# Designing a minibinder for a halobacterial universal stress protein

The target is a nucleotide-binding universal stress protein of the UspA family, from Halobacteria.

Target sequence: MTFVVPFDGSELATAALDRAVTLGDALGEPVVAVSVVRRNDAPYARKKGWLDADEPFDLETIVERLREQVAEAAPDAEFRHTTIGRFTTDSEVARAIRGLTREVDATVVFVGSDNAGRIVSSLSSIGTKVATDVAYDVYIVRS

Starting binder: QKFENVKIEYFDSENIKKVLIEISKKDKKISILFSIPSRDPKLFKKLLKAALKEVGIDFEKFAKEAKKLGLDLNSLKPLKQ

Co-folded model of the target and the binder:
Amino acid sequence: MTFVVPFDGSELATAALDRAVTLGDALGEPVVAVSVVRRNDAPYARKKGWLDADEPFDLETIVERLREQVAEAAPDAEFRHTTIGRFTTDSEVARAIRGLTREVDATVVFVGSDNAGRIVSSLSSIGTKVATDVAYDVYIVRS
Amino acid sequence: QKFENVKIEYFDSENIKKVLIEISKKDKKISILFSIPSRDPKLFKKLLKAALKEVGIDFEKFAKEAKKLGLDLNSLKPLKQ
Repeated sequence: MTFVVPFDGSELATAALDRAVTLGDALGEPVVAVSVVRRNDAPYARKKGWLDADEPFDLETIVERLREQVAEAAPDAEFRHTTIGRFTTDSEVARAIRGLTREVDATVVFVGSDNAGRIVSSLSSIGTKVATDVAYDVYIVRS
Repeated sequence: QKFENVKIEYFDSENIKKVLIEISKKDKKISILFSIPSRDPKLFKKLLKAALKEVGIDFEKFAKEAKKLGLDLNSLKPLKQ
């Protein structure tokens, strides 16, 4: 049984990872951080801070930087990633996260969100779409 | 009692209900979305207890308030009313 954290390097995702590690240590549950990278989407990767402003897209560089951020925040957490097409929707990103979550038999997914009270009613964000799956429970980490 | 900001909302999805529990105390807020029936009720209960402890809320006192609102945390199903 495993705690899963969708991770994109944001402050909310880092806070979610910190909370998952804290509760995982207390409950004896391993933690897996999962990232989804859109192929050849350098503008998105630069916006997320995974690439410097004038760096070309390089998957290995992005994955290694995400792995380093996870290792710094949570040295004992496992890191996994998957790649998807460049022009994918938020629903497709959420589906990729759910796929990784099911592969590790996750029991709880920790999601960083500042709008937890509207997660189910809005269904407009990747975090919301991950949170409505029935395969696991969701712990929502707020700022 | 300091359960001024306890919110329990139900969302229907076919034969599964999603339940959002929100608890606020000072600047800390806990939000947990789970299913009824729960996938792992024992783990969820341990998780909720640990989260409540972080904000200084006793699980049994919270469970009494949740029961008044129609949620039996010991069975993780809504109470018949």

All structures and binding outcomes here are computed predictions, and none has been measured.

## R39W

What happens when tryptophan replaces Arg39, in a binder loop?

Result: The substitution is expected to hurt. Arg39 forms a salt bridge with target Asp105 and a hydrogen bond to the Ala106 backbone. Tryptophan gives these up to lie along target Val134, Ala135 and Tyr136, bonding to the Val134 backbone. The new packing apparently cannot replace arginine's polar interactions.

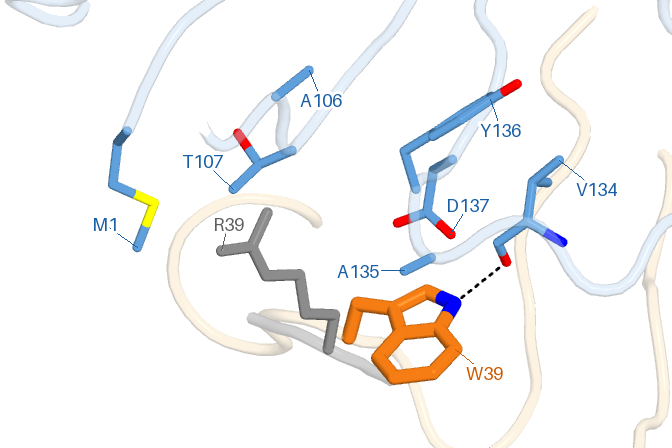
R39W near target Val134, Ala135 and Tyr136, with the old side chain gray, the new one orange and target residues blue. Each close-up shows one of several predicted models, with close polar atoms joined by dashes; only those that persist from model to model count as bonds in the text.

## K29I

How does isoleucine compare with Lys29, in the binder's third strand?

Result: This variant is a better predicted binder and becomes the working design. Lys29 puts a positive charge beside target Arg142. Isoleucine still rests against that arginine, probably relieving repulsion while suiting the strand. Binder Lys18 also gains hydrogen bonds to the target backbone at Ala131 and Tyr136.

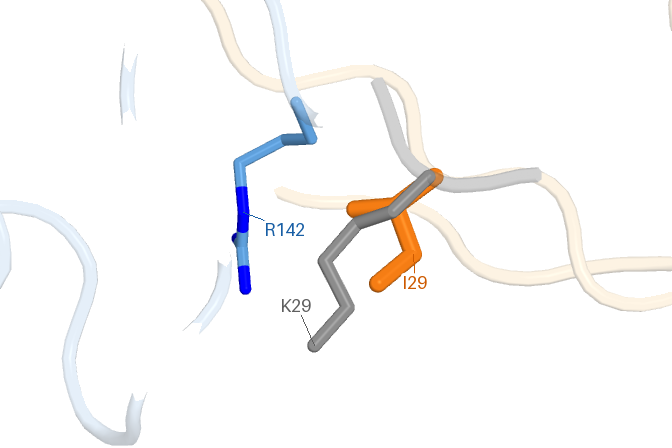
K29I beside target Arg142.

## S38P

What does proline do in place of the binder's loop residue Ser38?

Result: By the model, the variant is less likely to bind. Ser38 hydrogen-bonds to target Asp137, whereas proline has no donor and only grazes it. The lost bond, perhaps with a stiffer loop, may explain the decline.

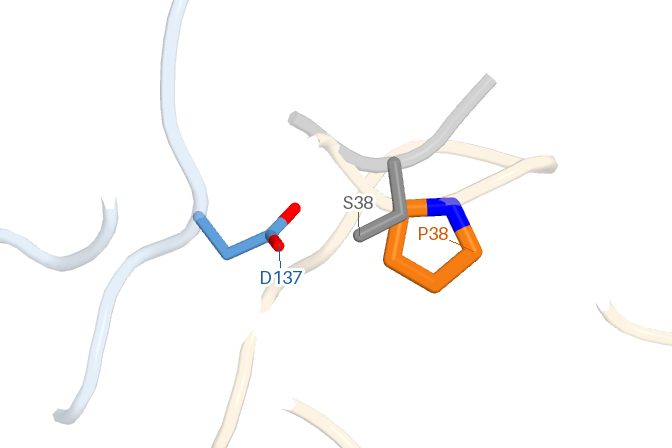
S38P beside target Asp137.

## R39K

How does lysine, another positive residue, fare at binder position 39?

Result: It makes a poorer predicted binder. Arg39 here touches target Met1, Thr107, Ala135 and Tyr136, pairs with Asp105 and bonds through its backbone to Asp137. Lysine keeps only the Thr107 contact. Charge alone seems insufficient without arginine's broad, flat guanidinium group.

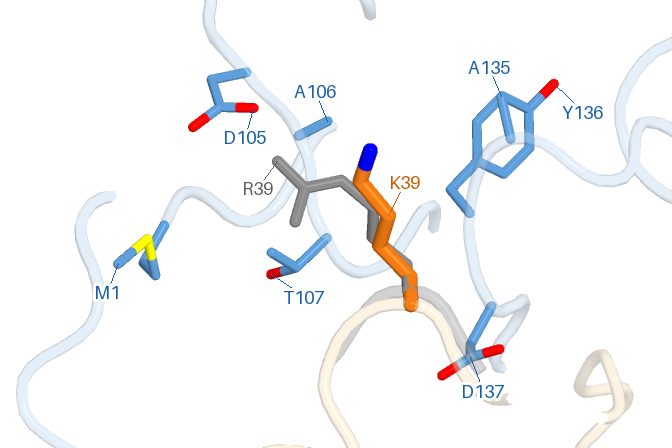
R39K among target Asp105, Thr107, Tyr136 and Asp137.

## I32Q

What follows if Ile32, in the binder's third strand, becomes glutamine?

Result: The substitution is expected to hurt badly. Ile32 lies against target Tyr139, but the variant cannot be placed on the target with confidence, so its contacts are unknown. A polar amide plausibly suits this spot much less than a hydrocarbon side chain does.

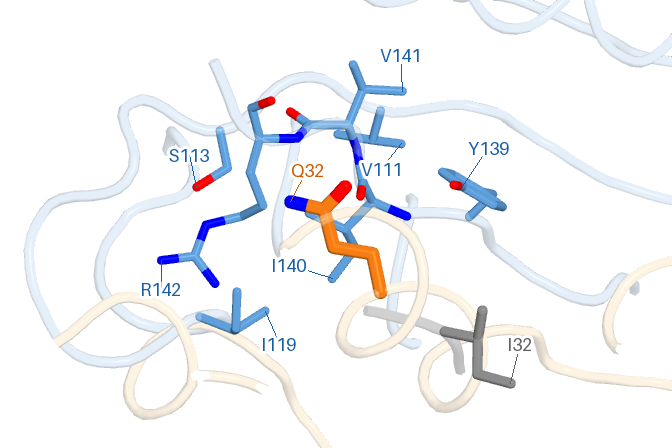
I32Q, laid onto the earlier design's pose, near target Tyr139 and Ile140.

## K18R + E22D + S35N

How do three conservative substitutions in the binder's second and third strands work together?

Result: The combination is a poorer predicted binder. Arg18 trades lysine's hydrogen bond to the target Tyr136 backbone for one to Thr132, and packs less widely. The shorter Asp22 loses the salt bridge to target Arg142, while Asn35 retains serine's contacts. Either loss could matter, but no single substitution can be blamed.

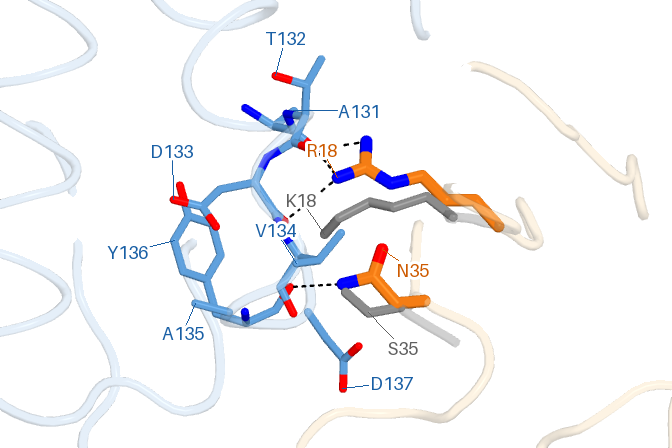
K18R and S35N along the target stretch from Ala131 to Asp137.

## E54G

What is the effect of glycine in place of Glu54, in the binder's first helix?

Result: Predicted binding is about the same, and the working design keeps Glu54. Glycine removes a salt bridge with target Arg19, which suggests that this pair contributes little.

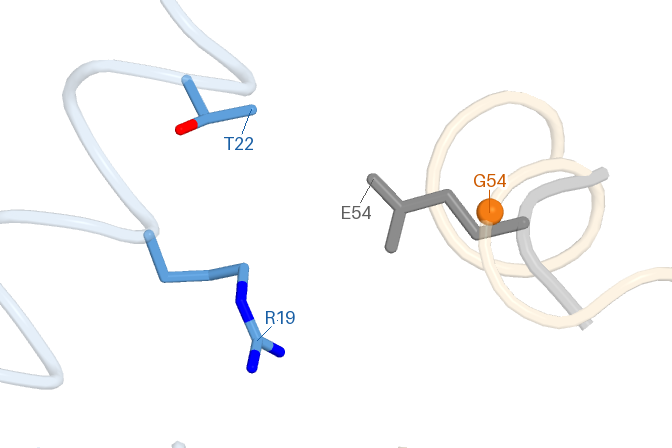
E54G near target Arg19 and Thr22.

## I32L

How does leucine do at binder position 32?

Result: The substitution is expected to help and is carried forward. Like isoleucine, leucine leans on target Tyr139. Elsewhere, binder Lys46 gains contact with target Leu27, while binder Leu47 leaves Tyr139. These shifts do not clearly explain the gain, though the contrast with glutamine suggests that position 32 prefers a hydrophobic side chain.

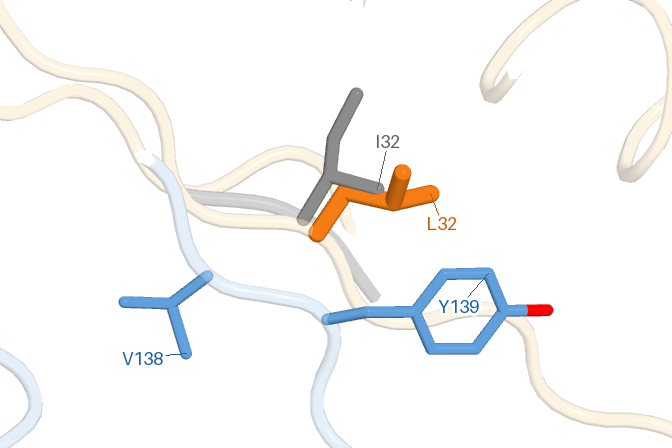
I32L beside target Val138 and Tyr139.

## S13K + L32V + F44M

What comes of changing a binder loop, strand and helix at once?

Result: This variant is more likely to bind, by the model, and becomes the working design. Position 13 has no lasting target contact before or after, and Val32 stays against target Tyr139. Phe44 touches target Asp137, while the flexible Met44 also reaches Val108. Binder Asp40 gains a hydrogen bond to target Thr107. A closer fit around the helix is possible, but the credit belongs to the set.

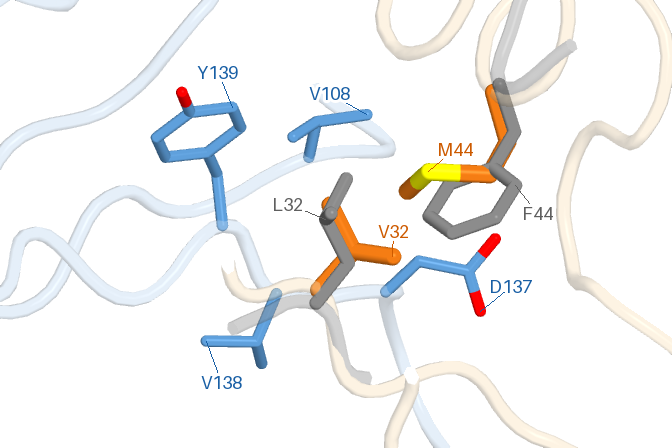
F44M and L32V near target Val108, Asp137 and Tyr139.

## F11N + E22K + L33Y

What happens with a substitution in each of the binder's first three strands?

Result: The variant is a far poorer predicted binder. Asn11 loses phenylalanine's contact with target Val120, and Lys22 loses the salt bridge to target Arg142. Tyr33 keeps its backbone pairing with target Val138, but packs there instead of on Ala131. The charge reversal is a plausible cause, though this variant cannot separate the three.

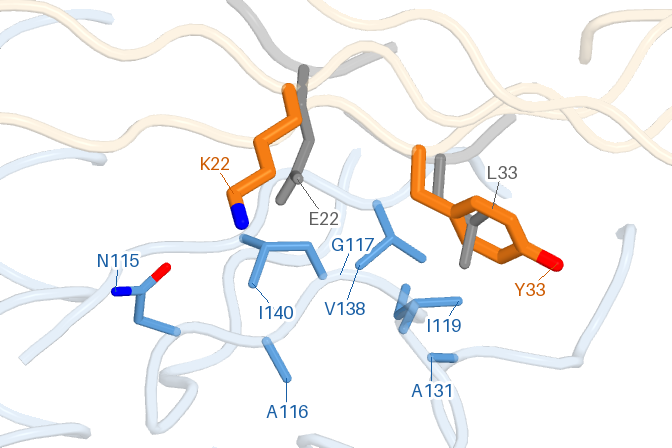
L33Y and E22K near target Ala116, Gly117, Ala131 and Val138.

## K77E

What does reversing the charge of Lys77, near the binder's C-terminus, do?

Result: The predicted effect is negligible, and Lys77 stays. Neither side chain holds a contact with the target, which probably explains the indifference.

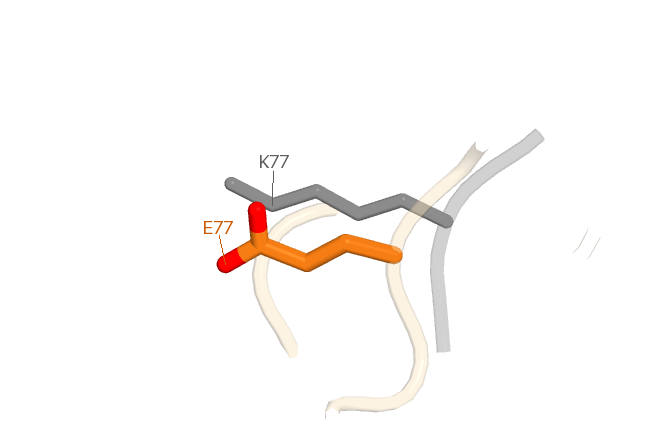
K77E, with no target residue close enough to be drawn.

## K18Y + L43R + K46F

How does the binder respond to tyrosine in its second strand, plus arginine and phenylalanine in its first helix?

Result: By the model, it is much less likely to bind. Tyr18 loses lysine's hydrogen bonds to the target backbone at Ala131, Asp133 and Tyr136. Arg43 gains a salt bridge with target Glu29 but gives up leucine's contact with Phe3. Phe46 touches target Ala26 as well as Leu27. The losses seem to outweigh the gains, although their individual shares are unknown.

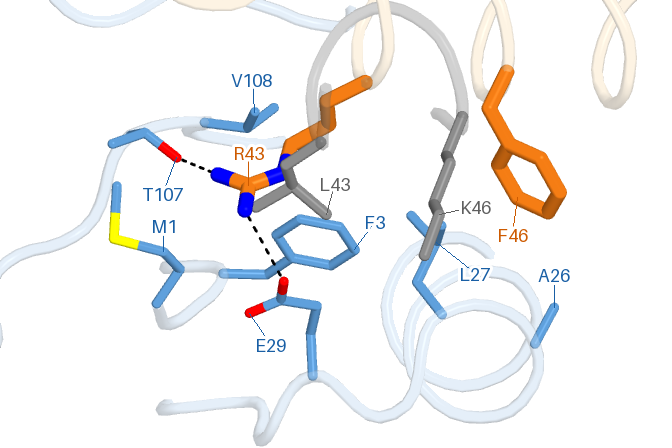
L43R and K46F near target Phe3, Ala26, Leu27 and Glu29.

## S35N

What does asparagine do on its own at position 35, in the binder's third strand?

Result: It is expected to help and joins the working design. In the current background, Ser35 only bonds through its backbone to target Asp137. Asparagine keeps that link, touches Val134, and adds hydrogen bonds to Asp137 and the backbone of Val134 and Tyr136. Its longer amide seems well matched to this loop. Its earlier appearance in a poorer combination shows how grouped substitutions can mislead.

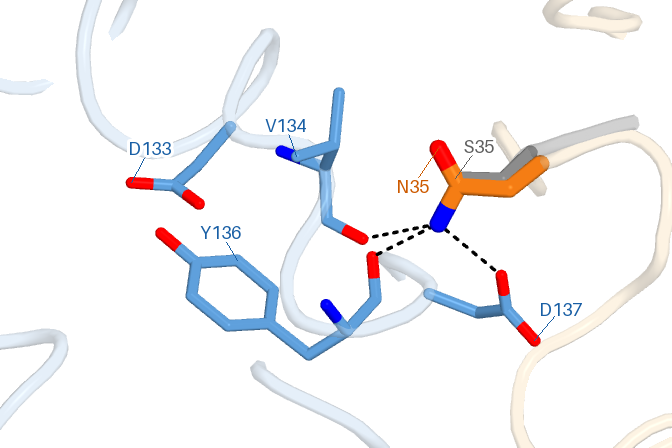
S35N beside target Val134, Tyr136 and Asp137.

## R39S

How does a small polar residue, serine, fare at binder position 39?

Result: The variant is a much poorer predicted binder. Arg39 now bonds to the target Val134 backbone and lies along Ala135, Tyr136 and Asp137. Serine keeps only the backbone link to Asp137, and binder Asn35 loses some hydrogen bonding too. Given the tryptophan and lysine results, this position appears to need arginine's combination of reach and polar groups.

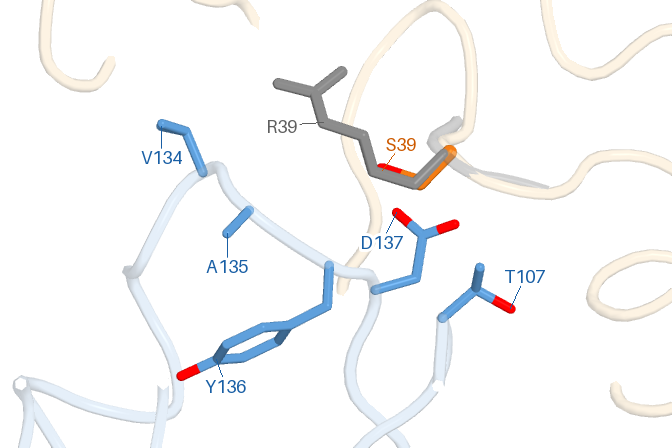
R39S near target Val134, Ala135, Tyr136 and Asp137.

## E22K

What happens when lysine replaces Glu22, in the binder's second strand, with no other change?

Result: This is expected to hurt greatly. The salt bridge with target Arg142 disappears, and lysine finds no stable partner. This reversal alone could account for the earlier decline with F11N + E22K + L33Y. Together with K29I, it suggests that positive charge is unwelcome near Arg142.

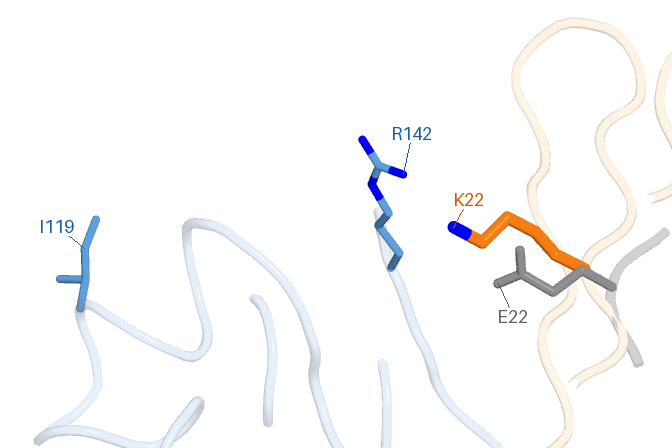
E22K near target Ile119 and Arg142.

## S31W

What does tryptophan do in place of Ser31, in the binder's third strand?

Result: The variant is far less likely to bind, by the model. Ser31 pairs with the target Ile140 backbone and touches Arg142. Tryptophan keeps the pairing and spreads over target Asn115, Ala116, Gly117 and Ile119, but the salt bridge from binder Glu22 to Arg142 is lost. The bulky ring probably disturbs that arrangement despite its extra packing.

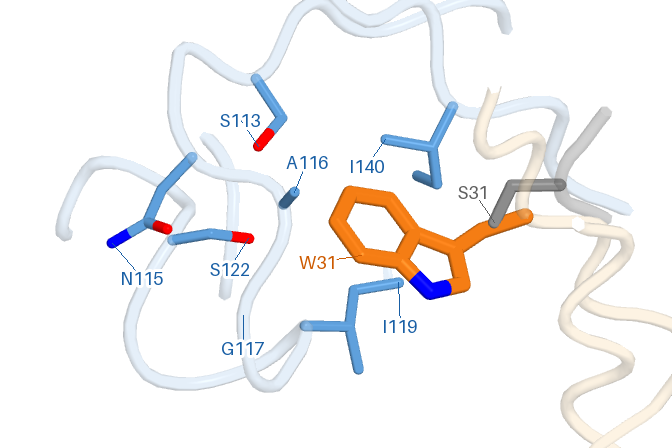
S31W among target Asn115, Ala116, Gly117, Ile119 and Ile140.

## The final design

The best design is the S35N variant, which carries S13K + K29I + I32V + S35N + F44M relative to the start. It is a far better predicted binder, with a confidently modelled interface.

Final binder: QKFENVKIEYFDKENIKKVLIEISKKDKIISVLFNIPSRDPKLMKKLLKAALKEVGIDFEKFAKEAKKLGLDLNSLKPLKQ

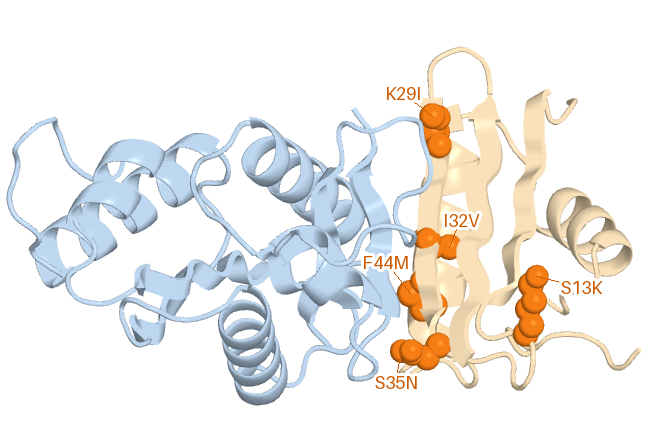
The final complex, with the target pale blue, the binder pale orange and side chains that differ from the start as orange spheres.

## What this target wants from a binder

The predictions favor a binder strand that pairs, through positions 31 and 33, with the backbone of target Ile140 and Val138. They prefer small serine at 31 and an aliphatic residue at 32, against target Tyr139. Near target Arg142, they favor glutamate at 22 and uncharged isoleucine at 29.

Along target Ala131 to Asp137, they favor hydrogen-bonding side chains: binder Asn35, Ser38, Arg39 and probably Lys18. Binder Leu43, Met44 and Leu47 cover a hydrophobic patch that includes target Phe3, Leu23, Leu27 and Val108, though none of the three is tested alone. Binder positions 54 and 77 appear tolerant.

The predictions argue against lysine at binder position 22 or 29, a bulky ring at 31, glutamine at 32, proline at 38, and replacing Arg39.